# Shaping a nanobody against ribosomal protein uS8c

Our target is small ribosomal subunit protein uS8c from Palmophyllaceae: MITDPIADILTRIRNSIARKHPFVILPLTKYAKIFAKILLDEGYILTVDEQFNENKKILILFLKYKYENKQKVSIFTSLKRISRPGLRVYINHKNIPYVLGGMGIAIISTSQGIFSDRKARQLNLGGELLCTIW

Our starting nanobody is: QVQLVESGGGLVQPGGSLRLSCAASGFTISDAPMGWYRQAPGKQRELVARFISGYPSFYADSVKGRFTISGDNAKNTVYLQMNSLKPEDTAVYYCNARVVLERGFSEPYDYWGQGTQVTVSS

Computed backbone of the complex, before any changes:
Amino acid sequence: MITDPIADILTRIRNSIARKHPFVILPLTKYAKIFAKILLDEGYILTVDEQFNENKKILILFLKYKYENKQKVSIFTSLKRISRPGLRVYINHKNIPYVLGGMGIAIISTSQGIFSDRKARQLNLGGELLCTIW
Amino acid sequence: QVQLVESGGGLVQPGGSLRLSCAASGFTISDAPMGWYRQAPGKQRELVARFISGYPSFYADSVKGRFTISGDNAKNTVYLQMNSLKPEDTAVYYCNARVVLERGFSEPYDYWGQGTQVTVSS
């Protein structure tokens, strides 16, 4: 049972990063597509492939890494679920956080859709603070 | 250099079995989504089965229950066990891998083998 689809997405990414795996597989859902698009646009992942057929729909997110001192390390440092079922966190557009001074991102569910903190500020939209990534 | 070499094709009677092999070099099979595709004369190439290490395998409806895809990390090889073969399974079978060569700095690229012929006829 998936009671928090956003937390599930973050957990799958963290598990793949722990293995230093080249990709992570997500179910092809509205949330996963939007998350993948935001991550791609913000430079956290290489690309997204969709596998669509009658029986199974998945997304394959190809993860991005960098080398530091001959070690393969993830671009991701933190993937934190903020608003959760049972303890929702809402912010107005004036209080949208700057994650790591603007080096990271926040993902916000607004009346007009799910956006990064940058896009939400541009549109003057607040909403539910879903997660932070840096 | 990435290379995929298929083998195991041949002529078989209906109801028979074949095991296709795809030997990979230039990358590790656990690091790339892999698959078997087939192309019959006059038809488009279609996905038959997909192997992604650590994830349940995918099968096309036309082969589900008859075909099994698996991987052997020690031999860096992906297999397609084809049972209860039908004339409709006659095609050239191709191995595919979607590989990231620059270890997280380059887009994945699709590599293909040369294909192996499977013919099911009496």

The site lies mostly on target strands, where hydrophobic F23, I25, I60 and F62 sit alongside acidic D49, polar Q51 and the Y65–Y67 stretch. A target loop adds H21 and P22.

Numbering runs sequentially along each chain, without an antibody scheme. Every structure and binding verdict here comes from computation rather than experiment.

## Trial 1: D31W, Y59V, R98S, F105L

We begin with D31 in CDR1, which rests on target P22, and Y59 in CDR2, which has no lasting contact. In CDR3, R98 forms a salt bridge with target D49 and touches F62, while F105 lies along target Y65–Y67.

Predicted binding is sharply reduced. The model cannot place this nanobody reliably, so contacts cannot tell us which change is responsible.

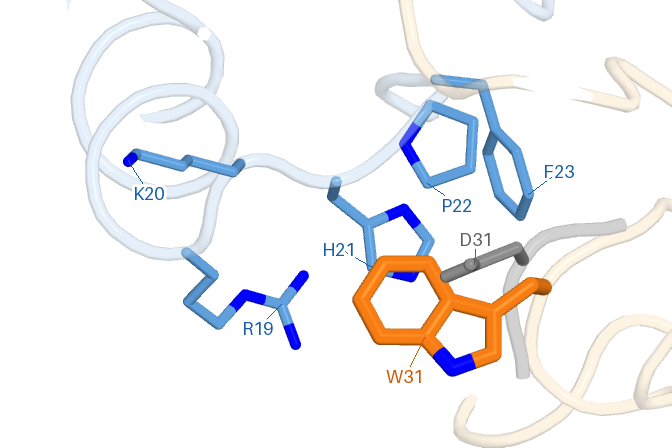
D31W near target H21, P22 and F23, with the old side chain gray, the new one orange and target residues blue. In every panel, a dashed line is a polar contact in that particular model; a bond that most other predictions lack is treated as absent in the text.

## Trial 2: R50Q, S53Q, R98H

In CDR2, glutamines replace R50, which grazes target Q51 and I60, and S53, which has no steady partner. Histidine replaces the arginine paired with target D49.

This design is far less likely to bind, by the model, and has no dependable pose. Removing both arginines may cost polar interactions, but their effects cannot be separated.

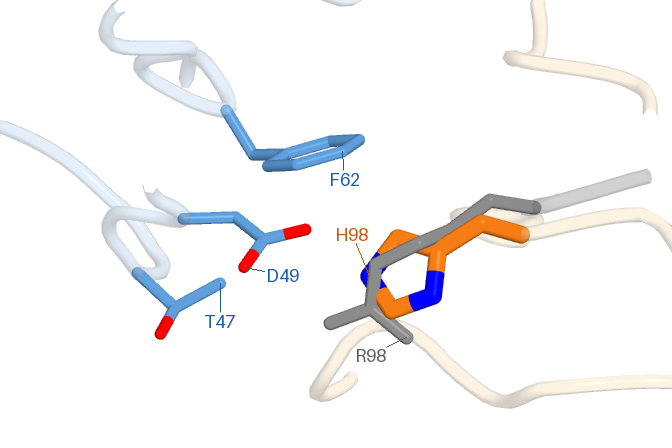
R98H beside target T47, D49 and F62.

## Trial 3: P33I, S53D

Still on the starting design, we turn to P33 in CDR1, which sits against target F23, I60 and F62. The unengaged S53 becomes aspartate.

Predicted binding is improved, making this the best design so far. I33 contacts target F23 and I60, while D53 stays free. Binder S30 gains a backbone hydrogen bond to target H21, and R98 leaves target F62. Isoleucine plausibly suits this hydrophobic patch and frees the backbone from proline's ring, though neither change is tested alone.

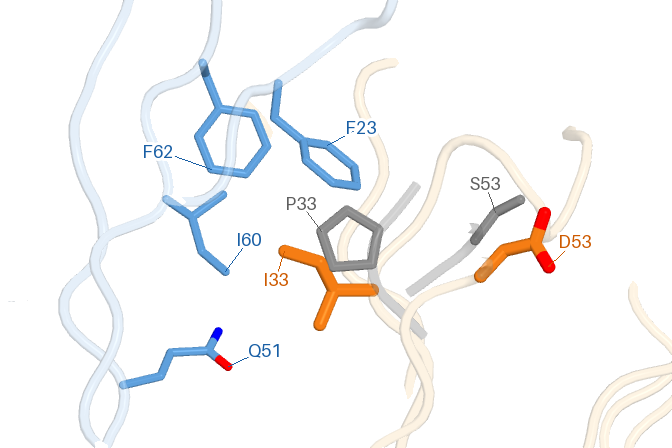
P33I and S53D with target F23, Q51, I60 and F62.

## Trial 4: S30R, I33P, F58L, R98G

Here S30 holds that bond to target H21, I33 covers target F23 and I60, CDR2's F58 leans on target F52 and N53, and R98 pairs with target D49.

The combination is predicted to be strongly deleterious. No reliable pose emerges; restoring proline while putting flexible glycine into CDR3 may unsettle both loops.

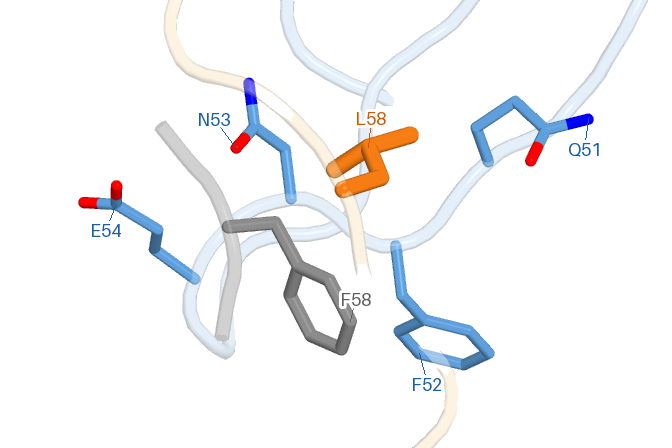
F58L beside target F52, N53 and E54.

## Trial 5: D31Y, R50Y

Tyrosines replace D31, against target P22, and R50, which now hydrogen-bonds to target Q51.

Predicted binding is reduced. Y31 reaches target H21 as well as P22, and R98 regains target F62. However, Y50 touches target Q51 without the hydrogen bond, and S30's bond disappears. Extra packing apparently fails to repay the lost polar interactions.

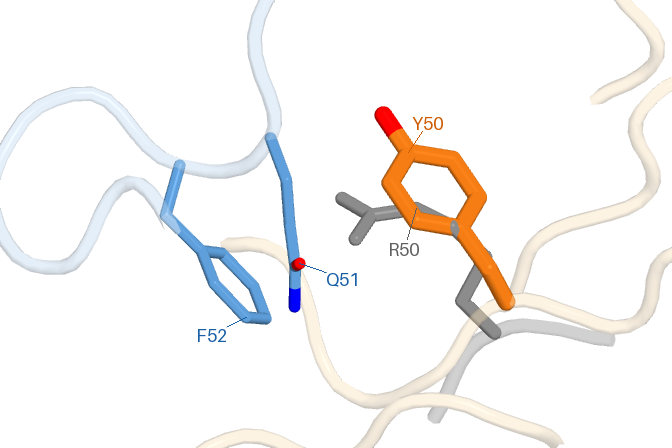
R50Y next to target Q51 and F52.

## Trial 6: S57N, R103S, G104D

S57 in CDR2 has no regular partner. In CDR3, R103 touches target P22 and lies near the similarly charged K72, while G104 bonds backbone to backbone with target Y65.

The changes are predicted to be roughly neutral and are not kept. N57 brushes target N53 and E54, S103 brushes target Y67, and D104 makes no lasting contact. Relief of charge repulsion may offset the lost bond.

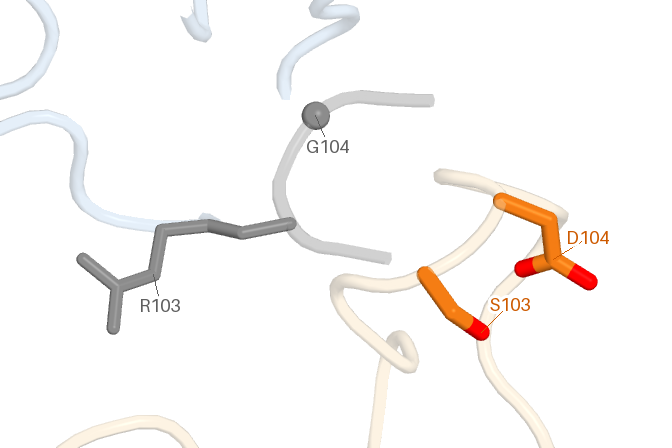
R103S and G104D, with the old binder laid onto the new pose and no target residue near enough to draw.

## Trial 7: R98I, G104D, E107G

All these sit in CDR3: R98 pairs with target D49, G104 bonds to target Y65, and E107 skims target L46 and T47.

Predicted binding is essentially unchanged, so we stay with the trial 3 design. The D49 bridge and Y65 bond go, but I98 meets target F62, V100 reaches target P22, and E102 gains a backbone bond to target Y67 and a salt bridge to K72. The original bridge thus seems replaceable when other contacts compensate.

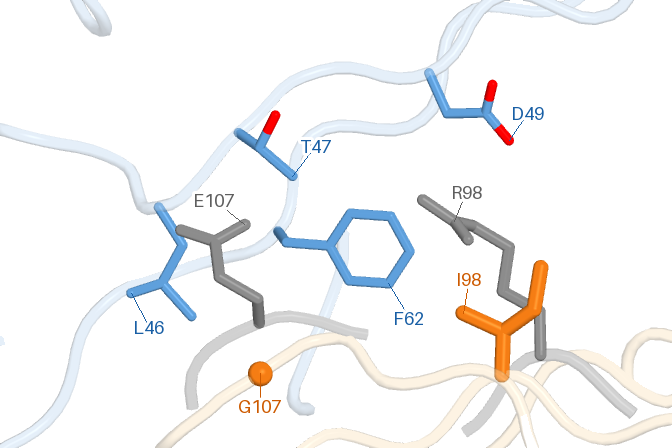
R98I and E107G near target L46, T47, D49 and F62.

## Trial 8: S30N, F58E, R98Y, P108F

S30 bonds to target H21, F58 lies on target F52 and N53, R98 pairs with target D49, and CDR3's P108 nestles against target T47 and F62.

By the model, binding becomes much less likely, and the placement is uncertain. The new aromatic rings may crowd the surface around target F62, and glutamate may be a poor partner for target F52.

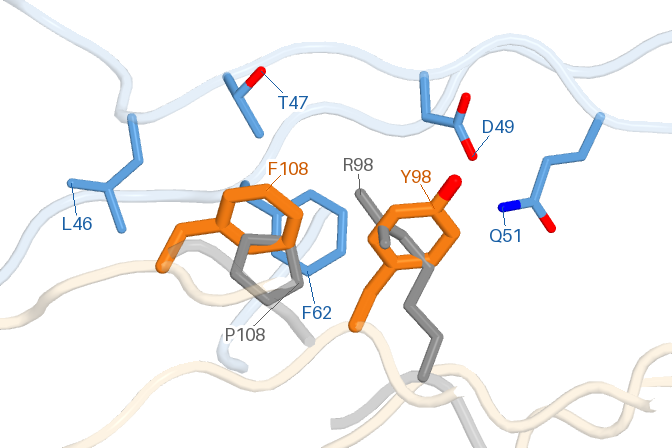
R98Y and P108F around target T47, D49 and F62.

## Trial 9: D31P, Y55N, F105I

Now every CDR changes. D31 touches target P22, Y55 covers target I25, and F105 spans target Y65–Y67.

This set is predicted to be deleterious. P31 keeps its contact, but N55 disengages and I105 retains only target Y67. S30's bond also goes, although new hydrogen bonds reach target H21 and K72. Reduced hydrophobic coverage is a likely cost.

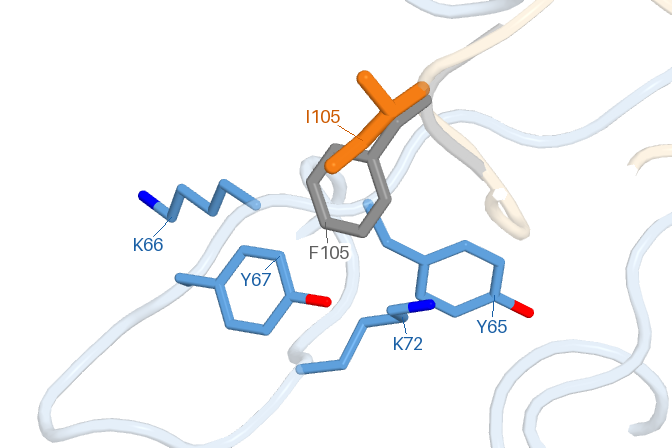
F105I beside target Y65, K66, Y67 and K72.

## Trial 10: I33T, Y55E, G104A, F105Y

I33 and Y55 cover target F23, I60 and I25 between them. G104 bonds to target Y65, and F105 rests along target Y65–Y67.

The result is reduced predicted binding. The pose shifts: T33 keeps only target F23, E55 and A104 lose contact, and Y105 merely grazes the surface. More polar side chains probably suit these patches poorly, despite gains that include a salt bridge from D53 to target R19.

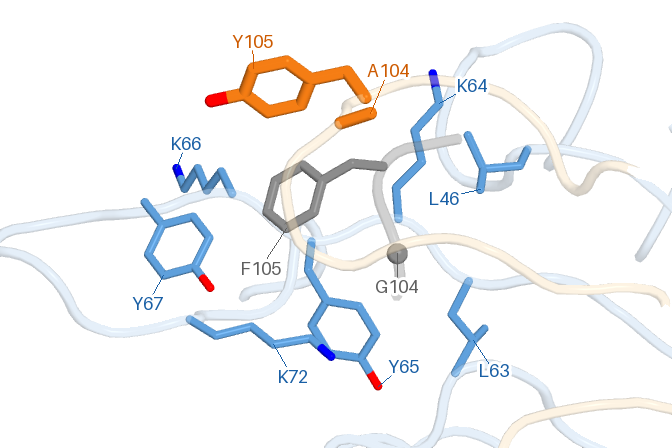
F105Y and G104A near target L46 and Y65–Y67.

## Trial 11: S30D, G104A, P108L

S30 and G104 make backbone bonds to target H21 and Y65 respectively, and P108 fits against target T47 and F62.

The model rates this variant less likely to bind. D30 keeps its bond, A104 does not, and L108 holds only target F62. F105 loses target Y65 and Y67, although V100 and E102 gain contacts. Replacing glycine and proline together may reshape CDR3 unfavorably.

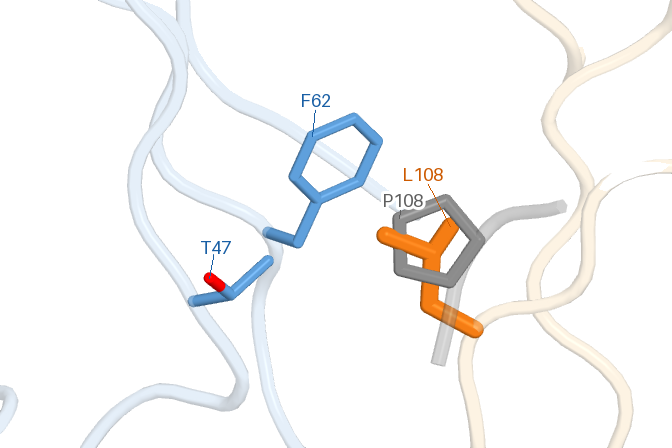
P108L with target T47 and F62.

## Trial 12: G54N, F58Y, E107G

G54 in CDR2 has no stable contact, F58 meets target F52 and N53, and E107 lightly touches target L46 and T47.

These changes are predicted to be beneficial and join the best design so far. N54 stays free, Y58 keeps target F52, and G107 skims target L46. The gains appear elsewhere: Y55 reaches target N53 and I58, and R98 recovers target F62. The benefit may therefore come indirectly, from how the loops settle.

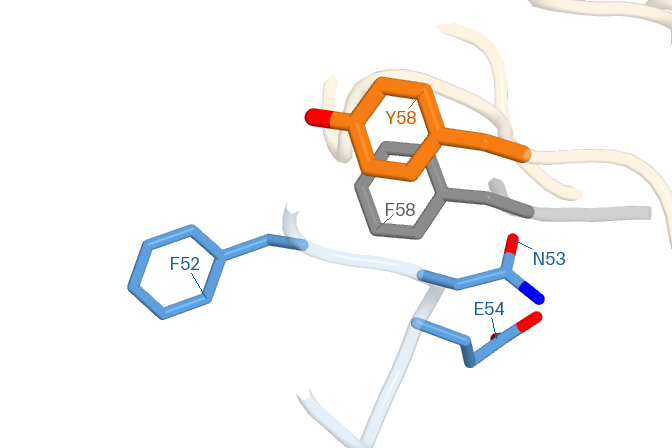
F58Y beside target F52, N53 and E54.

## Trial 13: Y58L, E102S, F105G, P108T

In that design, Y58 touches target F52, E102 hydrogen-bonds to target Y67, F105 covers target Y65–Y67, and P108 meets target T47 and F62.

Predicted binding is greatly reduced. L58 and T108 keep those partners, but S102 and G105 disengage. R50 also loses a bond to target F52's backbone, and Y55 leaves target N53. Stripping the CDR3 side chains around target Y67 probably contributes.

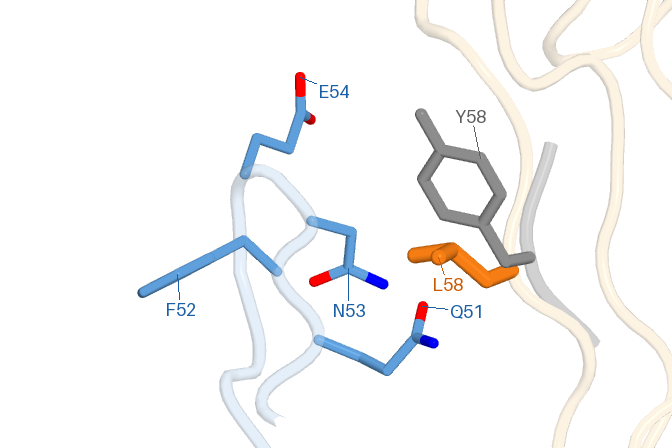
Y58L near target Q51, F52 and N53.

## Trial 14: R103S, G104D, F105L, D110N

Of these CDR3 residues, only F105 now steadily engages the target, along Y65–Y67.

The variant is more likely to bind, by the model, and we carry it forward. L105 keeps that stretch and adds target K72, S103 brushes target Y67, and D104 and N110 remain free. Leucine may fit better, and a less positive loop tip may suit the target's lysines. Notice that F105L also appears in trial 1: a group's outcome need not describe each member.

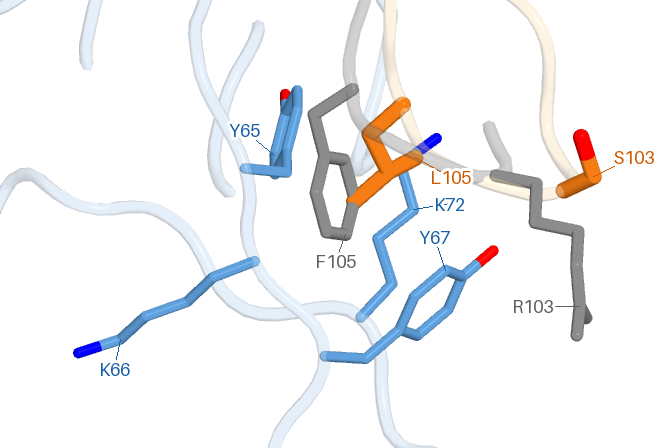
F105L and R103S with target Y65, K66, Y67 and K72.

## Trial 15: Y58H, R98K, P108L

Y58 rests on target F52, R98 engages target D49 and F62, and P108 contacts target L46, T47 and F62.

Together, the changes are predicted to be deleterious. H58 adds a bond to target E54's backbone, and K98 preserves the salt bridge. But K98 and V100 lose target F62, while L108 touches nothing else. Keeping the charge seems insufficient when the surrounding packing thins.

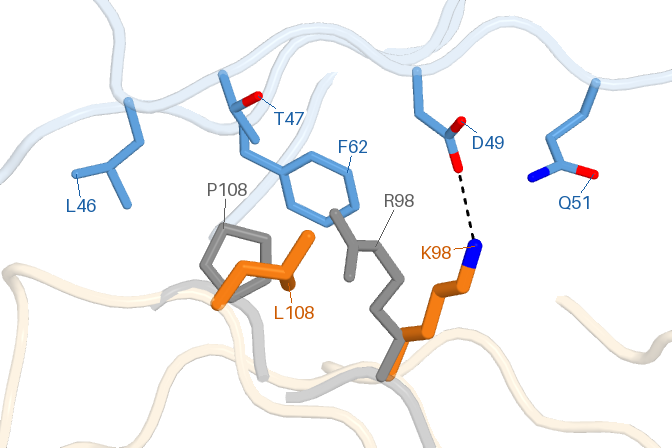
P108L and R98K near target L46, T47, D49 and F62.

## The design with P33I, S53D, G54N, F58Y, R103S, G104D, F105L, E107G and D110N

The overall best comes from trial 14 and includes the changes from trials 3 and 12. Its predicted binding is greatly improved over the start, and its interface is modelled with confidence.

Its sequence is: QVQLVESGGGLVQPGGSLRLSCAASGFTISDAIMGWYRQAPGKQRELVARFIDNYPSYYADSVKGRFTISGDNAKNTVYLQMNSLKPEDTAVYYCNARVVLESDLSGPYNYWGQGTQVTVSS

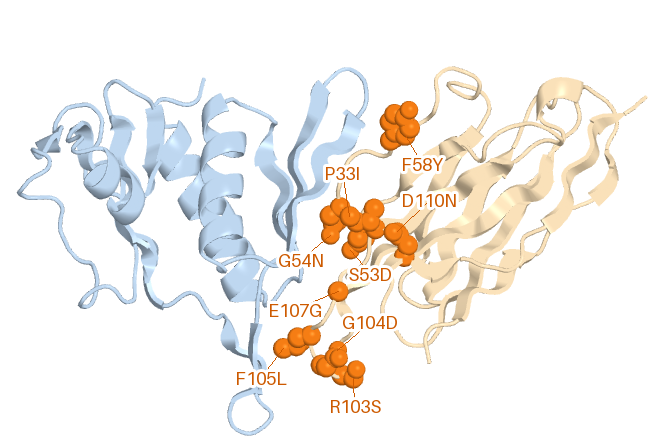
The final complex, with the target pale blue, the binder pale orange and side chains that differ from the start as orange spheres.

So what does this target want? The predictions favor hydrophobic coverage: binder I33, I52 and Y55 over the patch around target F23 and I25, V100 and P108 against target L46 and F62, aromatic Y58 on target F52, and L105 along target Y65–Y67.

Around that packing, they favor polar links: S30 through a backbone bond to target H21, R50 to target Q51, and E102 to target Y67 and K72. Arginine at binder 98 serves both target D49 and F62, although isoleucine is tolerated in one combination.

Because changes always come in groups, the cautions are inferences. The predictions disfavor asparagine or glutamate at binder 55, glycine, isoleucine or tyrosine at 105, bulky replacements for P108, and trading hydrogen bonds for aromatic bulk.